The antibody covered a patch of strands and loops on a DUF551 domain-containing protein from Rhodoblastus acidophilus, a surface rich in acidic side chains, with some basic and hydrophobic ones among them.

Target sequence: MASEWIKLTDRDNGEPIFVNMANALTVQRGNKCSLIWLPTGVDDESTLEVVETPEQIFDLLKLSRAG

Starting Fv sequence: VH: EVQLVESGGGLVQPGGSLRLSCAASGFTLSNYKMHWVRQAPGKGLEWVASILANVNLTYYADSVKGRFTISADTSKNTAYLQMNSLRAEDTAVYYCARGDSVSPFRRRHAFAYWGQGTLVTVSS VL: DIQMTQSPSSLSASVGDRVTITCRASQDIYNRLAWYQQKPGKAPKLLIYSATSLQSGVPSRFSGSRSGTDFTLTISSLQPEDFATYYCQQSSPLSGSYTFGQGTKVEIK

Co-folded model of the target and the binder:
Amino acid sequence: MASEWIKLTDRDNGEPIFVNMANALTVQRGNKCSLIWLPTGVDDESTLEVVETPEQIFDLLKLSRAG
Amino acid sequence: EVQLVESGGGLVQPGGSLRLSCAASGFTLSNYKMHWVRQAPGKGLEWVASILANVNLTYYADSVKGRFTISADTSKNTAYLQMNSLRAEDTAVYYCARGDSVSPFRRRHAFAYWGQGTLVTVSS
Amino acid sequence: DIQMTQSPSSLSASVGDRVTITCRASQDIYNRLAWYQQKPGKAPKLLIYSATSLQSGVPSRFSGSRSGTDFTLTISSLQPEDFATYYCQQSSPLSGSYTFGQGTKVEIK
């Protein structure tokens, strides 16, 4: 069964973070990071900054959906 | 209590080098983004460099890229700014500032704690 | 790099006046904007973060607002301790830089 969960790396502390990409609004390229926007409505905690590039995130998501 | 104490400022000739230190107390430096901001006499604030010490990730303003290096020694709880190829326009008070925690909790994207600054004068 | 255009460069006001200072970003920075107060010989003090959020310990007469790439700091009733220079600062991670406006000096009339 396909999954929307992928393992990413928090840019600020280098620790793994597991993200349900079904909740992602947009993925943007930043400087030495990617920003994942989550539409939670919670103030400045609505974005994640990860080391993976948008291309790497997409590749991980494609693999997760195939399984 | 959170404190940041800059040191290492002084008079230096153009083309010279100087290393600034920012000694942190009241918190673990590697848990926060750390910044250098300068202010030339009678002028506004200019961001210089930032470091995420835990992952050794650095950022620089274009005006100092290639000449300045930000670093940290987590065992001494201290951030550094190595300034090479100094020019007259680098003359300023240099502030150290603490930004956001590296934790994925609430982030403010702002510099809430600042040191008192250290003066660097570059003149012949 | 993202440029921050702050205006006015200076203003004169009386105690009790409503003061408005603006910053415009050269590109979208979302809500990633802070306001600082600086008095002579002192380090800057954070007033507003995330465009509109009041920093702990800052009086409620200070407020921030955003319209697109235009940002405003308002002091609703100027007090004697508010005569200072004010700076905006962008912190968008899209550029990896932090850019300050040129500052606004608020002086006693």
């Amino acid at each position: 069964m396909a999954s929307e969960w992928i393992k990413l790396t928090d840019r600020d502390n280098g620790e793994p973070i597991f993200v349900n990409m079904a909740n992602a609004l947009t993925v943007q390229r930043g400087n030495k990071c990617s920003l994942i926007w989550l539409p939670t409505g919670v103030d400045d905690e609505s974005t994640l900054e990860v080391v993976e590039t948008p291309e790497q995130i997409f590749d991980l998501l494609k693999l997760s959906r195939a399984g | 209590e959170v404190q940041l104490v800059e040191s290492g400022g002084g008079l230096v000739q153009p083309g010279g080098s100087l290393r600034l230190s920012c000694a942190a107390s009241g918190f673990t430096l590697s848990n926060y983004k750390m910044h250098w901001v300068r202010q030339a006499p009678g002028k506004g604030l200019e961001w210089v460099a930032s470091i995420l010490a835990n992952v050794n990730l650095t950022y620089y303003a274009d005006s100092v890229k290639g000449r300045f290096t930000i670093s940290a020694d987590t065992s001494k709880n201290t951030a550094y700014l190595q300034m090479n190829s100094l020019r007259a326009e680098d003359t300023a008070v240099y502030y150290c500032a603490r930004g956001d925690s590296v934790s994925p909790f609430r982030r403010r994207h702002a510099f809430a704690y600042w040191g008192q600054g250290t003066l660097v004068t570059v003149s012949s | 790099d993202i440029q921050m255009t702050q205006s006015p460069s200076s203003l004169s006001a009386s105690v009790g006046d409503r003061v408005t200072i603006t910053c415009r970003a050269s590109q979208d920075i979302y809500n990633r904007l802070a306001w600082y107060q600086q008095k002579p010989g002192k380090a800057p003090k954070l007033l507003i973060y995330s465009a509109t959020s009041l920093q702990s310990g800052v009086p409620s007469r200070f407020s921030g607002s955003r319209s697109g790439t235009d940002f405003t700091l308002t002091i609703s009733s100027l007090q004697p301790e508010d005569f200072a220079t004010y700076y905006c600062q962008q912190s968008s991670p899209l550029s990896g830089s932090y850019t300050f406006g040129q500052g606004t000096k608020v002086e006693i009339k």

All structures and outcomes here were computed, not measured. Binder residues carry HC or LC for the heavy or light chain, numbered sequentially along each; residues without either prefix belong to the target. Each step changed the baseline, meaning the best design so far, and its swaps were discarded unless said to be kept.

In the first step, HC p.Arg107Leu and LC p.Pro93Tyr rendered the binder less potent in the prediction. HC Arg107, in CDR-H3, had formed salt bridges with Asp10 and Asp12, which leucine cannot do. LC Pro93, in CDR-L3, had rested on Leu35 and Glu49. The variant had no reliable pose, leaving the cause open.

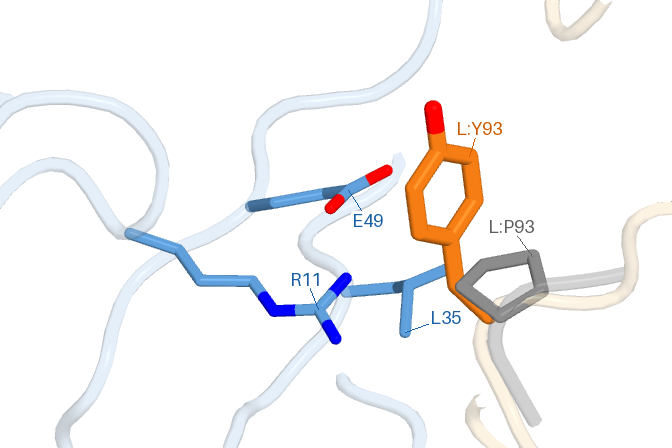
LC p.Pro93Tyr is shown with the old side chain gray, the new one orange, and target Arg11, Leu35 and Glu49 blue. Here and below, any dashes link polar atoms that lie close in one sampled model; the text goes by what most predictions agree on, which may be fewer bonds.

Relative to the baseline, HC p.Leu52Gly and LC p.Arg32Gly made the modelled interaction neither stronger nor weaker. Glycine gave up most of the CDR-H2 leucine's contact with Asp12, along with the CDR-L1 arginine's bonds to Thr47 and Glu49. A new hydrogen bond from HC His109 to Glu49 may have compensated.

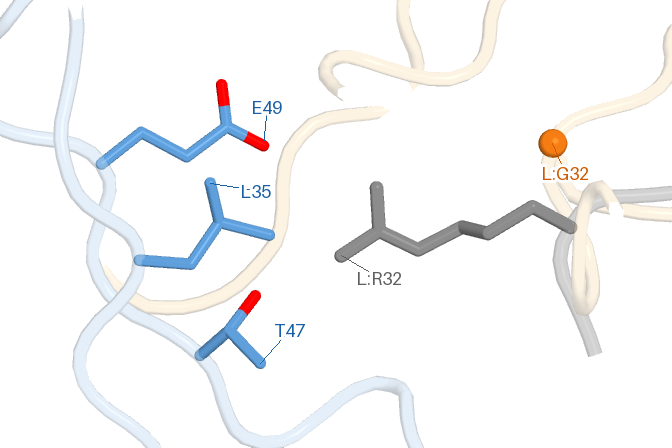
LC p.Arg32Gly is shown with Leu35, Thr47 and Glu49.

Judged against the baseline, HC p.Pro104His and HC p.Arg107Tyr conferred diminished predicted binding. The CDR-H3 proline had only grazed Asp10 and Asn13, though it may have stiffened the loop, while tyrosine removed the charge facing Asp10 and Asp12. No dependable pose emerged to distinguish these explanations.

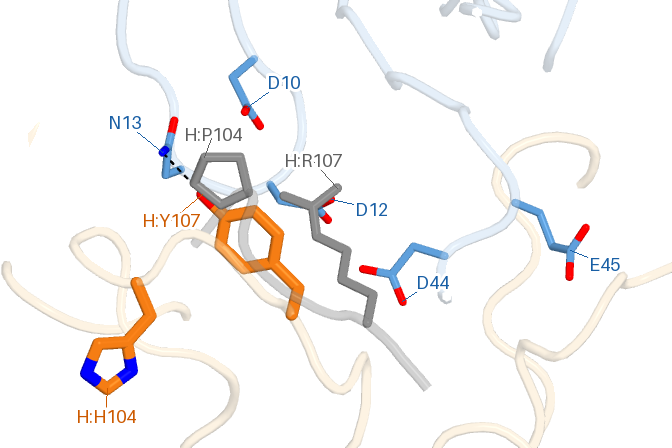
HC p.Arg107Tyr and HC p.Pro104His are shown with Asp10, Asp12 and Asn13.

Carrying HC p.Leu52Lys and HC p.Ser103Arg, the binder was predicted to bind worse than the baseline. The leucine had lain against Asp12, and the CDR-H3 serine had brushed Asn13. The variant could not be placed with confidence, so extra positive charge did not seem automatically useful on this acidic surface.

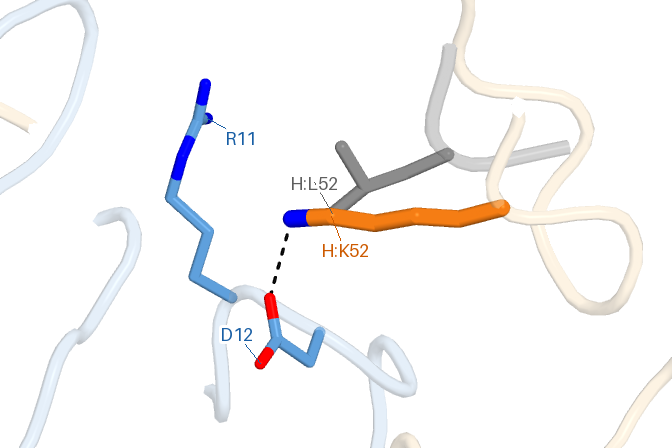
HC p.Leu52Lys is shown with Arg11 and Asp12.

HC p.Arg107Gln and HC p.Arg108Tyr made no appreciable difference to computed binding. Glutamine lost the salt bridges and merely skimmed Asp12, while tyrosine lost a faint contact with Asp44. The charge at HC 107 thus appeared dispensable, so its loss alone was an unlikely explanation for the earlier setbacks.

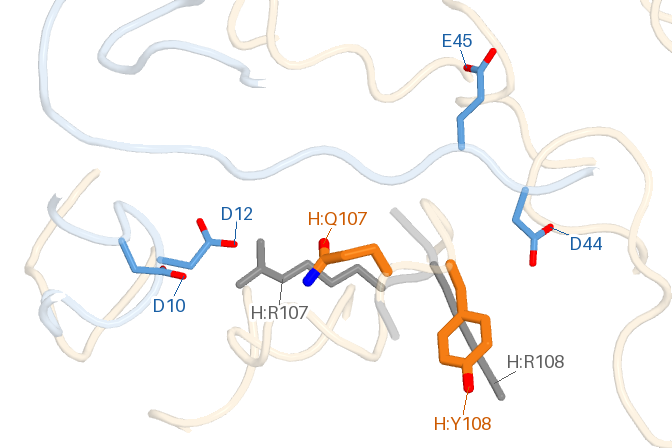
HC p.Arg107Gln and HC p.Arg108Tyr are shown with Asp10, Asp12 and Asp44.

LC p.Tyr30Gln and LC p.Arg32Tyr, both in CDR-L1, rendered the binder far more potent in the model. Glutamine preserved the contact with Trp37 but dropped the hydrogen bond to Gln28. The new tyrosine replaced arginine's bonds to Thr47 and Glu49 by lying against Glu49 and hydrogen-bonding to it. The pose shifted, bringing HC Leu52 onto Arg11 and Asn13, so the gain may have reflected better seating overall. Both swaps were kept in the new baseline.

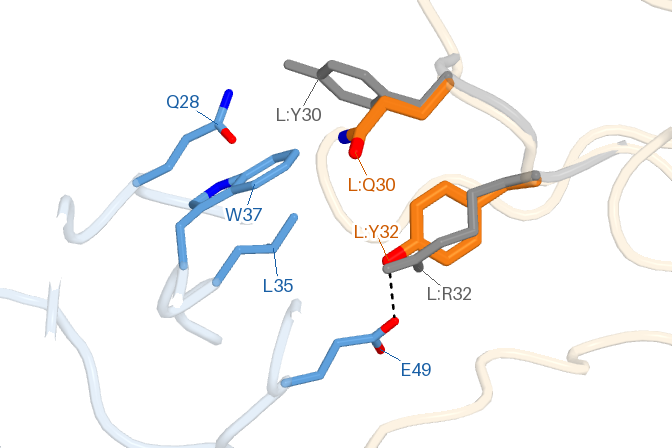
LC p.Arg32Tyr and LC p.Tyr30Gln are shown with Gln28, Trp37 and Glu49, the old binder laid onto the new pose.

Relative to this baseline, HC p.Lys33Gln and LC p.Tyr32Arg made the predicted interaction much weaker, with no trustworthy pose. The CDR-H1 lysine had paired with Asp12 while sitting close to the like-charged Arg11. Glutamine removed both that attraction and that repulsion, and the returning arginine removed the ring that had covered Glu49.

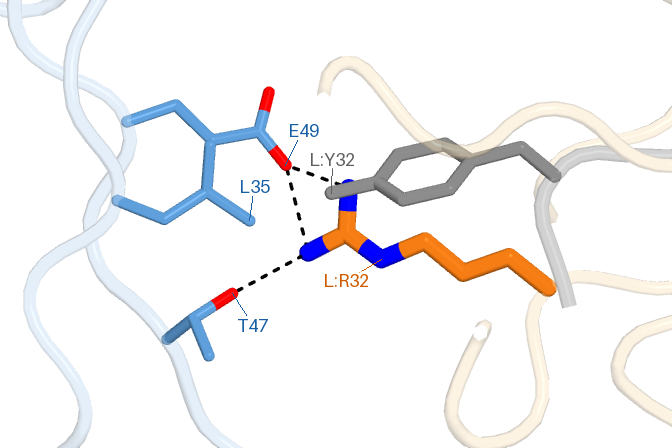
LC p.Tyr32Arg is shown with Leu35, Thr47 and Glu49.

Judged against the baseline, HC p.Leu52Asn and HC p.Val55Phe conferred greatly diminished modelled binding. These CDR-H2 residues had covered the turn from Arg11 to Gly14. Asparagine offers less nonpolar surface and phenylalanine needs more room, so either might have spoiled the fit, but the pose was too uncertain to tell.

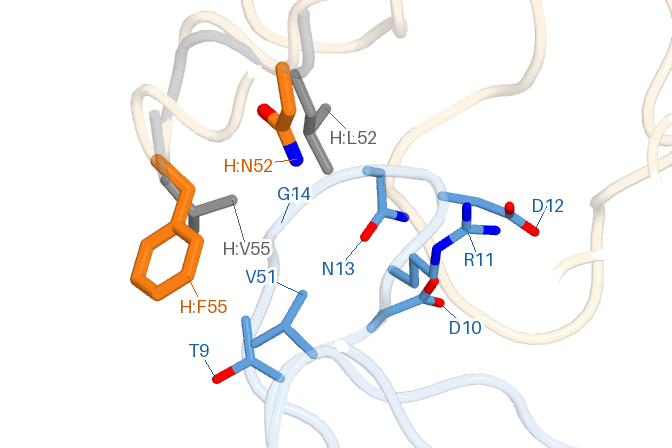
HC p.Val55Phe and HC p.Leu52Asn are shown with Arg11, Asp12, Asn13 and Gly14, the variant laid onto the earlier design's pose.

Carrying HC p.Asn54Val and LC p.Gln30Tyr, the binder was predicted to bind far worse than the baseline. The tyrosine regained its hydrogen bond to Gln28. In CDR-H2, however, valine could only lean on Asn13, whose backbone the asparagine had hydrogen-bonded. The pose moved, and HC Leu52 came off Asn13.

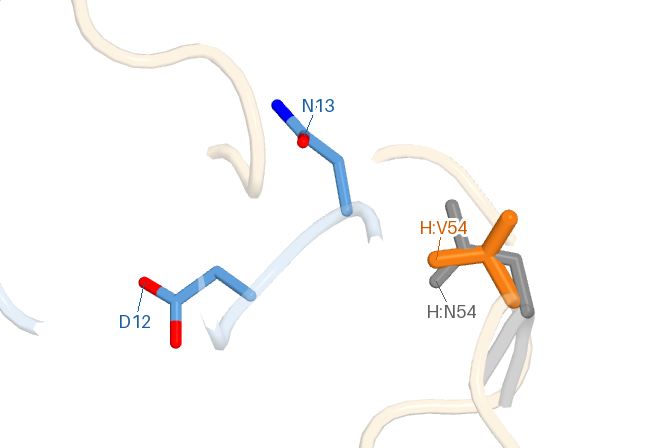
HC p.Asn54Val is shown with Asp12 and Asn13, the old binder laid onto the new pose.

HC p.Lys33Gln and HC p.Val102Ser improved predicted binding. Glutamine traded the Asp12 salt bridge for a hydrogen bond to the Arg11 backbone, plausibly also relieving repulsion. Neither valine nor serine at HC 102, in CDR-H3, held a lasting contact, although an indirect contribution remained possible. Both swaps were kept in the new baseline. This result also pointed toward LC p.Tyr32Arg as the liability in the earlier pairing with HC p.Lys33Gln.

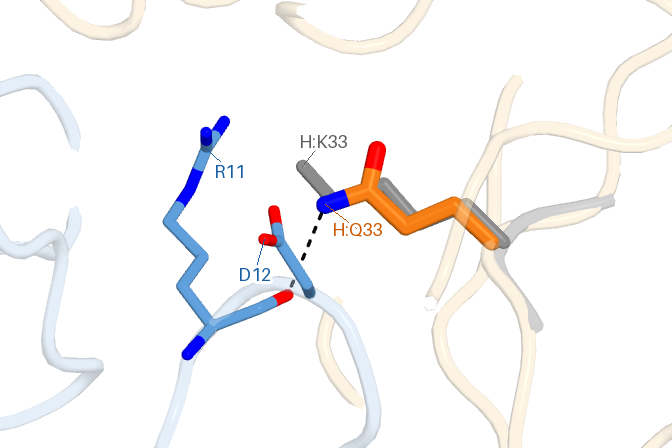
HC p.Lys33Gln is shown with Arg11 and Asp12.

LC p.Pro93Phe and LC p.Ser95Ile rendered the binder far less potent in the prediction. Phenylalanine retained proline's contacts and reached Gln28, Gly30 and Cys33, while the isoleucine backbone hydrogen-bonded to Asn31, which serine had only grazed. Yet LC Gln30 left Trp37 and LC Tyr32 stopped packing on Glu49, suggesting that added bulk in CDR-L3 disturbed CDR-L1.

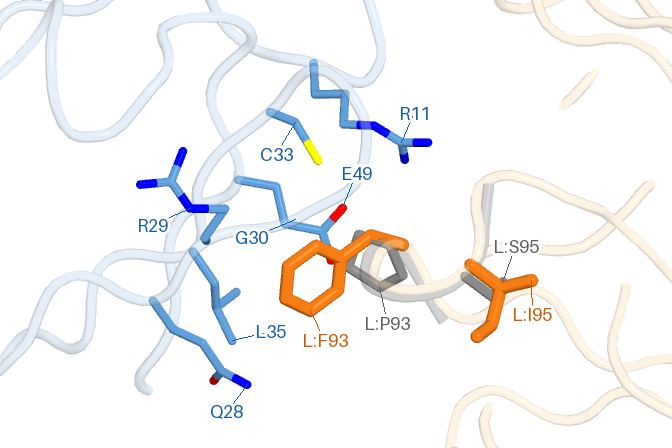
LC p.Pro93Phe and LC p.Ser95Ile are shown with Gln28, Gly30, Cys33, Leu35 and Glu49.

Relative to the baseline, HC p.Ser30Asp and LC p.Gln30Tyr left the computed interaction about as strong. The CDR-H1 aspartate, like serine, scarcely reached Asn13, and tyrosine stayed on Trp37 while adding Asp44. Its tolerance here cast suspicion on HC p.Asn54Val in their earlier pairing, though the baseline had since changed.

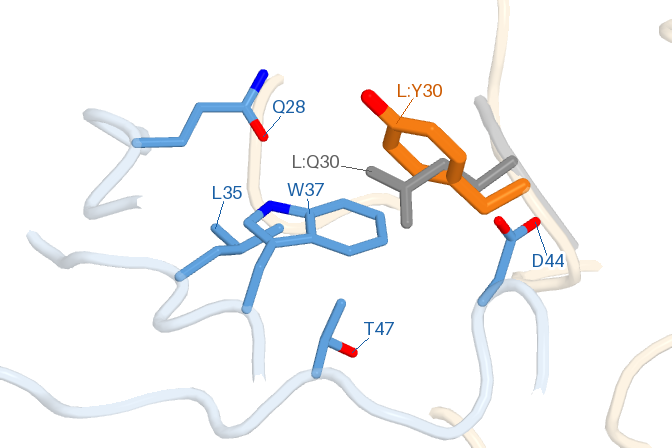
LC p.Gln30Tyr is shown with Gln28, Trp37 and Asp44.

Judged against the baseline, HC p.Gln33Arg and HC p.Arg106Ser conferred diminished predicted binding. The new arginine kept the bond to the Arg11 backbone and gained salt bridges with Asp12 and Glu49, but restored positive charge beside Arg11, which may have outweighed them. In CDR-H3, serine lost light contacts with Asp12 and Glu45.

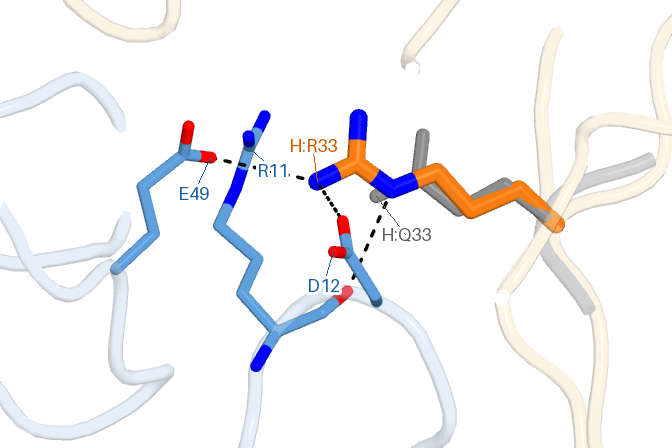
HC p.Gln33Arg is shown with Arg11, Asp12 and Glu49.

Carrying HC p.Ser101His and HC p.Ser103Lys, the binder was expected to bind much like the baseline. Histidine settled against Asp12 and Asn13, which serine had hardly reached, and HC 103 remained without a stable partner. Fuller CDR-H3 contact brought no evident benefit.

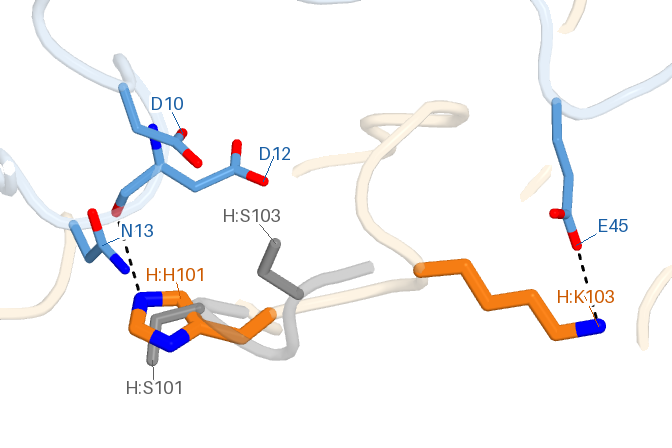
HC p.Ser101His and HC p.Ser103Lys are shown with Asp12 and Asn13.

HC p.Tyr59Thr and HC p.Pro104Arg impaired modelled binding. The CDR-H2 tyrosine had spanned Arg11, Asn31 and Lys32, hydrogen-bonding to Arg11 and the Asn31 backbone, whereas the shorter threonine only brushed Asn31 and Lys32. HC 104 had no persistent contact either way, making the lost tyrosine the likelier cause.

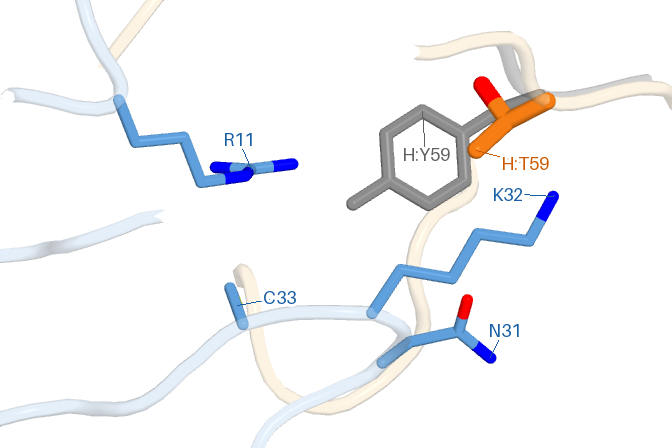
HC p.Tyr59Thr is shown with Arg11, Asn31 and Lys32.

HC p.Tyr32Arg and HC p.Leu52Met rendered the binder less potent in the model. HC 32, in CDR-H1, stayed marginal to Asp12, while methionine held Arg11 and Asp12 but lost Asn13. HC Gln33 switched from the Arg11 backbone to Asp12, and HC Asn31 released Glu15, suggesting a poorer fit around the turn.

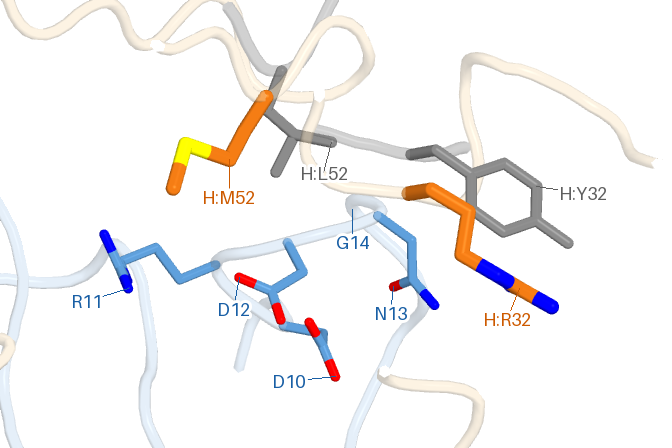
HC p.Leu52Met and HC p.Tyr32Arg are shown with Arg11, Asp12 and Asn13.

Relative to the baseline, HC p.Tyr32Asp and LC p.Pro93Trp made the predicted interaction much weaker. Aspartate, like tyrosine, hardly met Asp12, but put like charge near it. Tryptophan added Gln28 and Cys33 to proline's contacts, while LC Leu94 lost Gln28 and HC Asn31 lost Glu15. Crowding, repulsion or both could have been responsible.

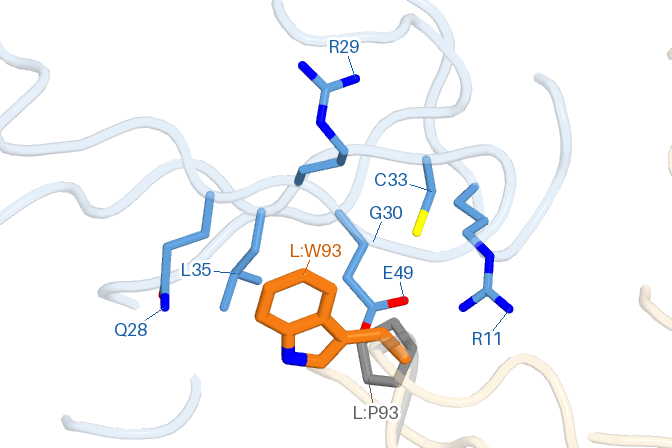
LC p.Pro93Trp is shown with Gln28, Cys33, Leu35 and Glu49.

Judged against the baseline, HC p.Asp100Gln and LC p.Gly96Val conferred greatly diminished computed binding. Glutamine lost a slight contact with Asp12, and valine grazed Asn31 as glycine had. The contacts did not explain so large a drop; the original residues may have supported the shapes of CDR-H3 and CDR-L3.

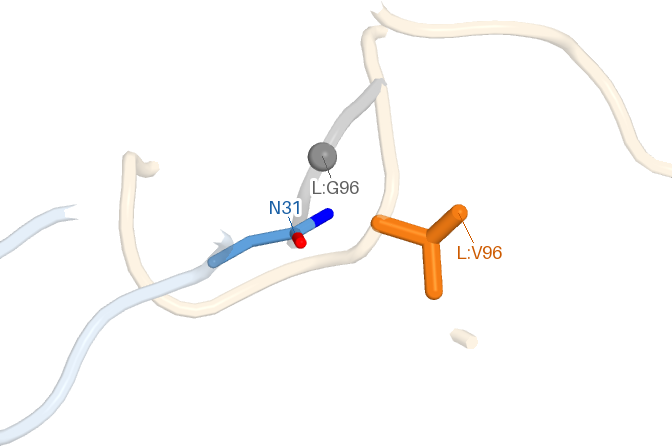
LC p.Gly96Val is shown with Asn31.

The best design overall carried LC p.Tyr30Gln, LC p.Arg32Tyr, HC p.Lys33Gln and HC p.Val102Ser. It had a confidently modelled interface and was predicted to bind far better than the starting antibody.

Final sequence: VH: EVQLVESGGGLVQPGGSLRLSCAASGFTLSNYQMHWVRQAPGKGLEWVASILANVNLTYYADSVKGRFTISADTSKNTAYLQMNSLRAEDTAVYYCARGDSSSPFRRRHAFAYWGQGTLVTVSS VL: DIQMTQSPSSLSASVGDRVTITCRASQDIQNYLAWYQQKPGKAPKLLIYSATSLQSGVPSRFSGSRSGTDFTLTISSLQPEDFATYYCQQSSPLSGSYTFGQGTKVEIK

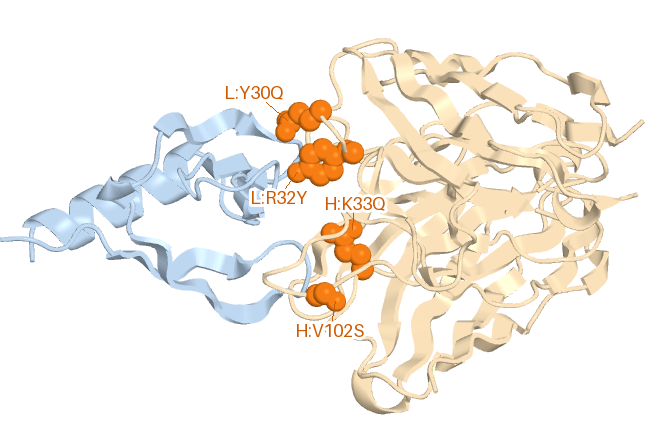
The whole final complex is shown with the target pale blue, the binder pale orange, and side chains that differ from the start as orange spheres.

Because swaps came in pairs, the preferences at single positions remained inferences. Around the target's Arg11 to Glu15, the predictions favored neutral hydrogen-bonding side chains: HC Gln33 at the Arg11 backbone, HC Asn54 at the Asn13 backbone, and HC Asn31 reaching Asn13 and Glu15. Compact aliphatic residues, HC Leu52 and HC Val55, covered the turn, and the long aromatic HC Tyr59 linked Arg11 to Asn31 and Lys32.

On the neighboring strands, the predictions favored rings that could both pack and hydrogen-bond at Glu49, supplied by LC Tyr32 and HC His109. LC Pro93 and LC Leu94 provided modest nonpolar side chains over Leu35, while either glutamine or tyrosine at LC 30 could cover Trp37.

The predictions argued against large aromatics at LC 93, positive charge at HC 33 beside Arg11, and changing HC Asp100 and LC Gly96 together. Despite the target's acidity, they favored well-placed neutral contacts over additional salt bridges or bulk.